# Mutating an antibody Fv against SaV-like

The target is SaV-like: MTPKGKAINLFNSYVKLLPLGSNVERAKQCALIAVDEILNNRPIRPSPLPCASLDECIEQAAIYWKQVKQEIEIL

The starting Fv, with each chain numbered sequentially: VH: QVQLQESGPGLVKPSETLSVTCTVSGGSEKSALIYSGWIRQPPGKGLEWIGSIFSTGVDFYNPSLKSRVTISVDTSKNQFSLKLSSVTAADTAVYYCARNSDRNKNGGESEFSTAFAHWGQGTLVTVSS VL: DIQMTQSPSTLSASVGDSVTITCRASQSVGSDLAWYQQKPGKAPKLLIYKASNLQSGVPSRFSGSGSGTEFTLTISSLQPDDFATYYCQQVDTDTLTFGQGTKLEIK

Every structure here is computed, and every binding outcome is inferred from those models rather than measured.

## Round 1

What happens when the heavy chain takes Leu33Tyr, Val58Tyr, Asp59Glu and Phe112Tyr?

Prediction: Computed affinity is essentially unchanged, and the starting design remains the parent sequence.

Heavy-chain Tyr58 in CDR-H2 covers target Asn12, Val15 and Lys16 as valine does, and Tyr112 in CDR-H3 stays against target Val24. In CDR-H1, Tyr33 trades packing on target Phe11 for a hydrogen bond to target Glu25, while heavy-chain Glu59 makes no lasting contact. Gains and losses may simply cancel.

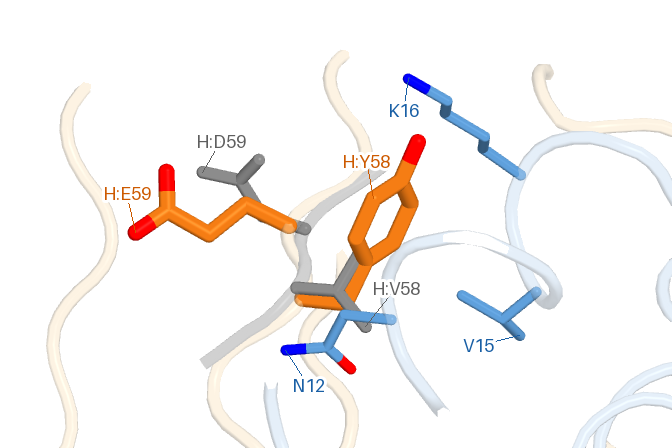
Heavy-chain Val58Tyr and Asp59Glu with target Asn12, Val15 and Lys16, showing old side chains in gray, new ones in orange and target residues in blue. Throughout, dashed lines are the polar contacts of just the one model drawn; the description keeps to bonds found in a majority of the models.

## Round 2

How do heavy-chain Thr56Ile, Val58Leu and Phe112Leu fare alongside light-chain Val91Pro?

Prediction: The set is predicted to weaken binding and is dropped.

The variant cannot be placed reliably on the target. In the parent sequence, heavy-chain Thr56 in CDR-H2 hydrogen-bonds to target Asn12, and light-chain Val91 in CDR-L3 shares a backbone hydrogen bond with target Gly21. Isoleucine has no hydroxyl and proline constrains the backbone, so either could contribute.

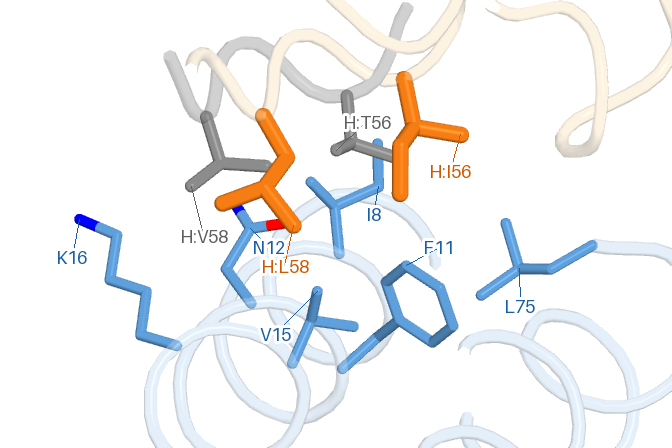
Heavy-chain Val58Leu and Thr56Ile with target Ile8, Phe11, Asn12, Val15 and Lys16.

## Round 3

What about heavy-chain Leu33Phe, Phe54Tyr, Thr56Arg and Phe60Asn?

Prediction: Modelled affinity falls, so the parent sequence stays.

Before mutation, heavy-chain Phe54 lies against target Val15, Leu20 and Val24, and its CDR-H2 neighbor Phe60 against target Lys16 and Leu20. More polar side chains may suit this greasy patch poorly, but the new pose is uncertain and no mutation can be singled out.

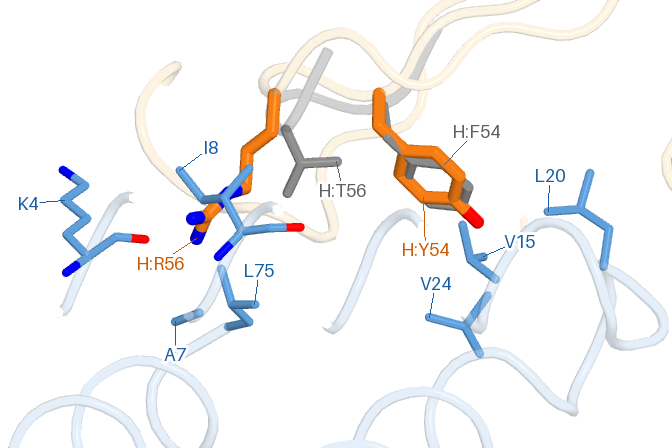
Heavy-chain Thr56Arg and Phe54Tyr, laid onto the parent pose, with target Ile8, Val15, Leu20 and Val24.

## Round 4

What does heavy-chain Tyr35Arg do alone?

Prediction: It is computed to be unfavorable and is not kept.

This CDR-H1 tyrosine rests on target Leu20, and with arginine no dependable complex emerges. A likely reason is the cost of burying a charge beside a hydrocarbon side chain.

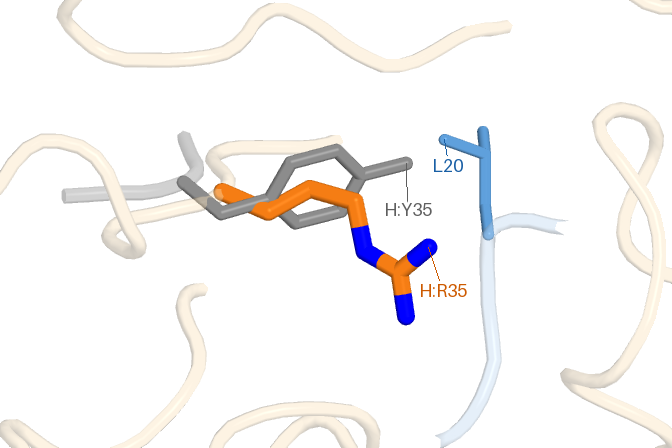
Heavy-chain Tyr35Arg with target Leu20.

## Round 5

Where do heavy-chain Phe54Met, Thr56Ile and Phe112Leu lead when joined by light-chain Asp92Ser?

Prediction: The predicted effect is negative, leaving the parent sequence in place.

The mutations remove both phenylalanine rings that meet target Val24, along with the hydroxyl near target Asn12. Those losses are plausible causes, though the model is too uncertain to show new contacts.

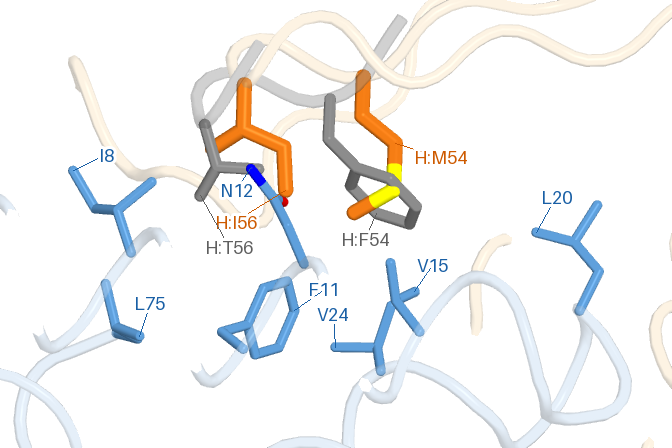
Heavy-chain Thr56Ile and Phe54Met with target Phe11, Asn12, Val15, Leu20 and Val24.

## Round 6

What comes of heavy-chain Phe60Tyr, Phe112Tyr and Thr114Leu plus light-chain Asp92Tyr?

Prediction: Computed affinity rises, and this variant becomes the parent sequence.

Heavy-chain Thr114 in CDR-H3 only grazes target Leu20 and Gly21, whereas leucine packs against Leu20. Light-chain Tyr92 keeps the backbone hydrogen bonds to those two residues and adds contact with target Pro19. Heavy-chain Tyr60 holds target Leu20 but lets go of Lys16, and heavy-chain Tyr112 stays on target Val24. Elsewhere, heavy-chain Arg103 gains a hydrogen bond to the backbone of target Leu75.

Fuller nonpolar coverage of the target's Pro19–Gly21 loop may explain the gain, but the credit belongs to the group.

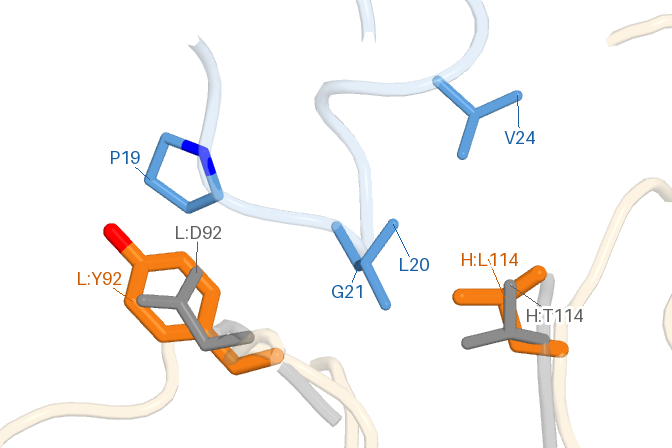
Light-chain Asp92Tyr and heavy-chain Thr114Leu with target Pro19, Leu20, Gly21 and Val24.

## Round 7

How does the design respond to heavy-chain Thr56Trp?

Prediction: Tryptophan is predicted to weaken binding, so threonine stays.

Threonine sits against target Phe11 and hydrogen-bonds to target Asn12 through both backbone and side chain. The variant has no trustworthy pose, perhaps because a bulky indole cannot reproduce that compact polar fit.

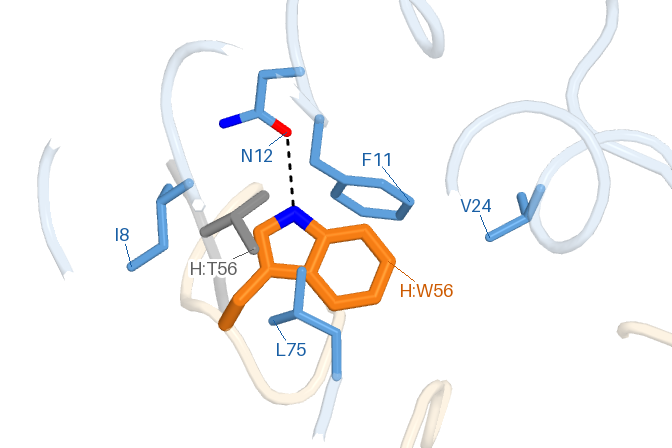
Heavy-chain Thr56Trp with target Ile8, Phe11, Asn12, Val24 and Leu75.

## Round 8

And how does it respond to heavy-chain Thr56Val?

Prediction: Modelled affinity falls sharply, and the mutation is discarded.

Valine is nearly threonine's shape, with a methyl replacing the hydroxyl, yet the complex is no longer well defined. This points to the hydrogen bond with target Asn12 as the important feature. Isoleucine, arginine and tryptophan also lack that hydroxyl.

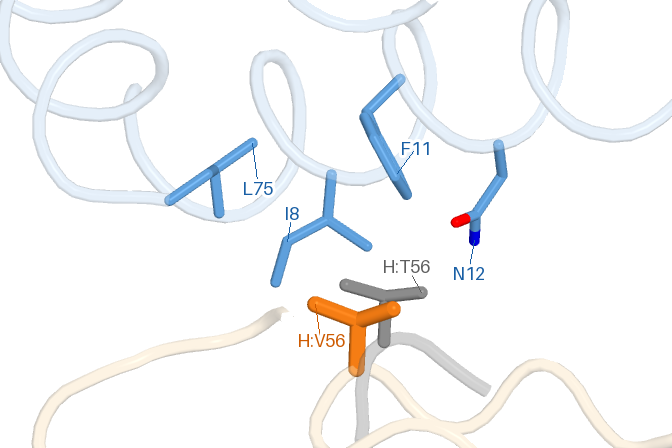
Heavy-chain Thr56Val with target Ile8, Phe11, Asn12 and Leu75.

## Round 9

What is the effect of heavy-chain Ala32Gly?

Prediction: It is computed to be favorable and joins the parent sequence.

Alanine in CDR-H1 packs against target Leu75, while glycine only brushes target Ile74 and Leu75. Contacts appear elsewhere, with heavy-chain Tyr112 reaching target Glu25 and heavy-chain Leu114 reaching target Gly21. Removing a methyl, or freeing the backbone, may let CDR-H3 settle closer.

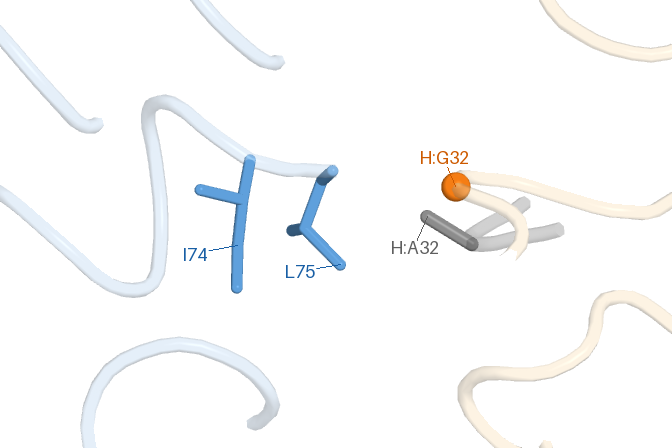
Heavy-chain Ala32Gly with target Ile74 and Leu75.

## Round 10

What follows from heavy-chain Asp59Thr?

Prediction: The predicted effect is negative, and aspartate is retained.

Neither residue makes steady contact with the target. Heavy-chain Leu114 loses its packing on target Gly21, while light-chain Tyr92 gains a backbone hydrogen bond there. These shifts do not clearly explain the result.

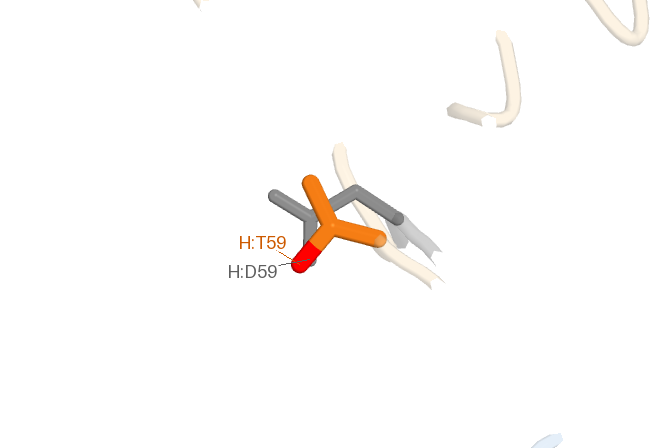
Heavy-chain Asp59Thr, with no target residue close enough to draw.

## Round 11

How does heavy-chain Gly32Ile combine with light-chain Lys50Arg and Tyr92His?

Prediction: Together they are predicted to weaken binding greatly, and none is kept.

Heavy-chain Ile32 now presses on target Ile74 and Leu75, but heavy-chain Leu114 loses target Gly21 and Val24, and light-chain Asp32 stops packing against target Ser22. Light-chain His92 bonds to the target backbone but gives up Pro19, while Arg50 in CDR-L2, like lysine, only skims target Ser22.

Bulk at heavy-chain position 32 may push other loops away, mirroring round 9, although this round does not isolate it.

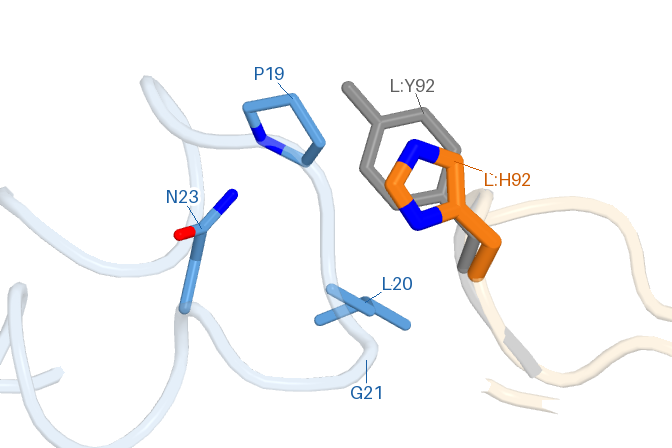
Light-chain Tyr92His with target Pro19, Leu20, Gly21 and Asn23.

## Round 12

What results from heavy-chain Tyr35Arg and Ser110Ala with light-chain Thr93Ala?

Prediction: The trio is computed to be strongly unfavorable, so the parent sequence stands.

Beforehand, heavy-chain Tyr35 and light-chain Thr93 touch target Leu20 only lightly, and heavy-chain Ser110 has no stable contact. The variant's placement is unresolved. Arginine is the natural suspect after round 4, but the alanines may contribute.

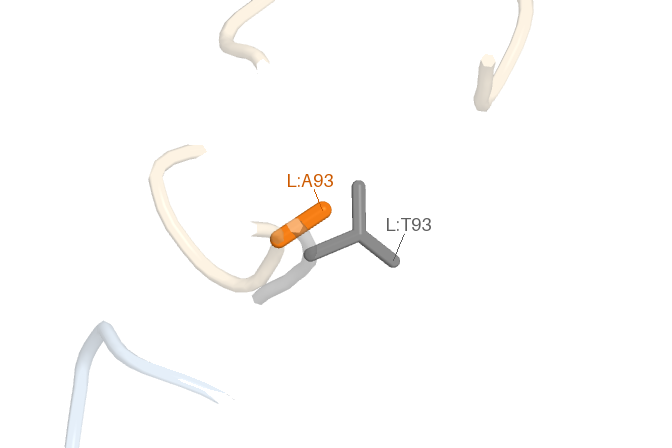
Light-chain Thr93Ala, with no target residue within drawing range.

## Round 13

What if heavy-chain Tyr35Phe accompanies light-chain Tyr92Leu and Thr93Ile?

Prediction: The set is predicted to strengthen binding, and all three enter the parent sequence.

Light-chain Leu92 preserves tyrosine's contact with target Pro19 and its backbone hydrogen bond to target Leu20. Heavy-chain Phe35 and light-chain Ile93 have no persistent target contact, where their predecessors graze Leu20. Each mutation removes a hydroxyl near a nonpolar loop, but the contacts do not account for the gain.

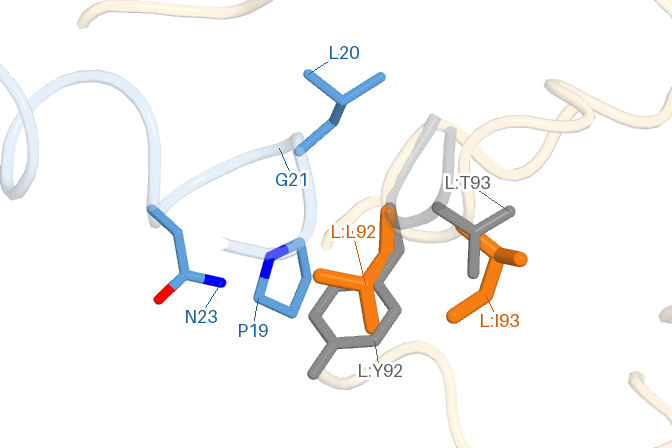
Light-chain Tyr92Leu and Thr93Ile with target Pro19, Leu20, Gly21 and Asn23.

## Round 14

How does heavy-chain Val58Asn fare?

Prediction: Computed affinity falls steeply, and valine stays.

Valine lies along a target helix at Asn12, Val15 and Lys16, and asparagine yields no convincing pose. Since tyrosine is tolerated within the round 1 combination, polarity of the small amide seems a likelier problem than crowding.

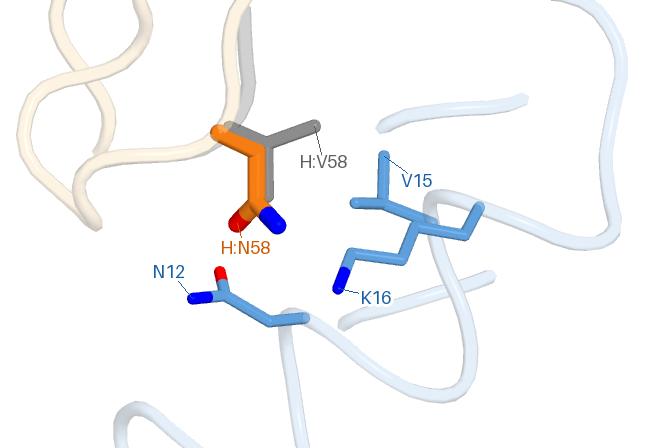
Heavy-chain Val58Asn, laid onto the parent pose, with target Asn12, Val15 and Lys16.

## Round 15

What do heavy-chain Phe54Glu and Tyr112Phe do together with light-chain Lys50Asn?

Prediction: The predicted effect is strongly negative, and the parent sequence is unchanged.

The new contacts cannot be read with confidence. Glutamate would put a charge where heavy-chain Phe54 meets target Val15, Leu20 and Val24, which is plausibly the main cost. The other mutations are not cleared, as heavy-chain Tyr112 contacts target Val24 and Glu25, and light-chain Lys50 borders target Ser22.

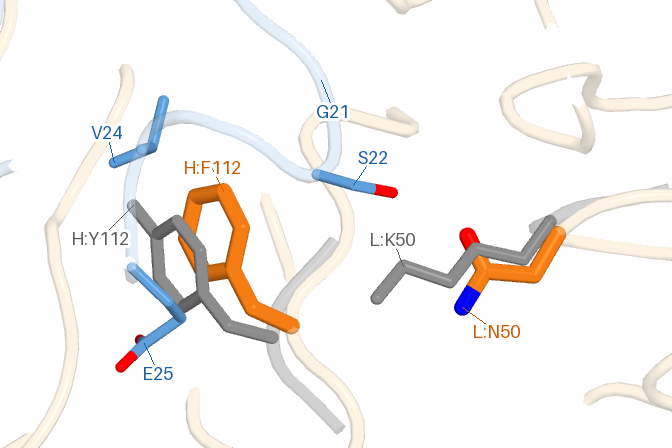
Heavy-chain Tyr112Phe and light-chain Lys50Asn, laid onto the parent pose, with target Gly21, Ser22, Val24 and Glu25.

## The resulting design

The best design comes from round 13: VH: QVQLQESGPGLVKPSETLSVTCTVSGGSEKSGLIFSGWIRQPPGKGLEWIGSIFSTGVDYYNPSLKSRVTISVDTSKNQFSLKLSSVTAADTAVYYCARNSDRNKNGGESEYSLAFAHWGQGTLVTVSS VL: DIQMTQSPSTLSASVGDSVTITCRASQSVGSDLAWYQQKPGKAPKLLIYKASNLQSGVPSRFSGSGSGTEFTLTISSLQPDDFATYYCQQVLIDTLTFGQGTKLEIK

It carries heavy-chain Ala32Gly, Tyr35Phe, Phe60Tyr, Phe112Tyr and Thr114Leu, with light-chain Asp92Leu and Thr93Ile. Its predicted affinity is far above the starting design's, and its interface is modelled with confidence.

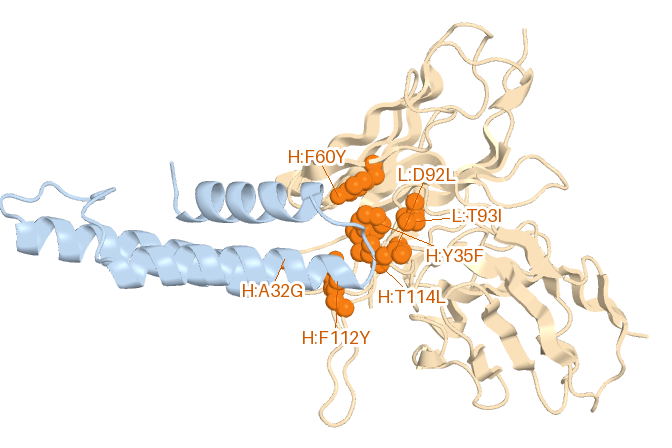
The whole final complex, with the target in pale blue, the binder in pale orange and side chains that differ from the start as orange spheres.

## What SaV-like wants from a binder

The predictions favor nonpolar cover over target Val15, Leu20 and Val24, supplied by aromatic rings at heavy-chain positions 54, 60 and 112 and by heavy-chain Val58 and Leu114. Leucines at heavy-chain 33 and light-chain 92 extend that cover to target Phe11 and Pro19, respectively.

They also favor precise hydrogen bonds. Heavy-chain Thr56 pairs with target Asn12, while light-chain Asp32 and the backbones of light-chain Val91 and Leu92 hold the target's Leu20–Ser22 stretch. At heavy-chain 32, glycine is preferred even though it touches the target less.

The models argue against replacing heavy-chain Thr56, and against arginine at heavy-chain 35, asparagine at 58 or threonine at 59. A charge at heavy-chain 54 and bulk at heavy-chain 32 also look risky, though that evidence comes from combined mutations.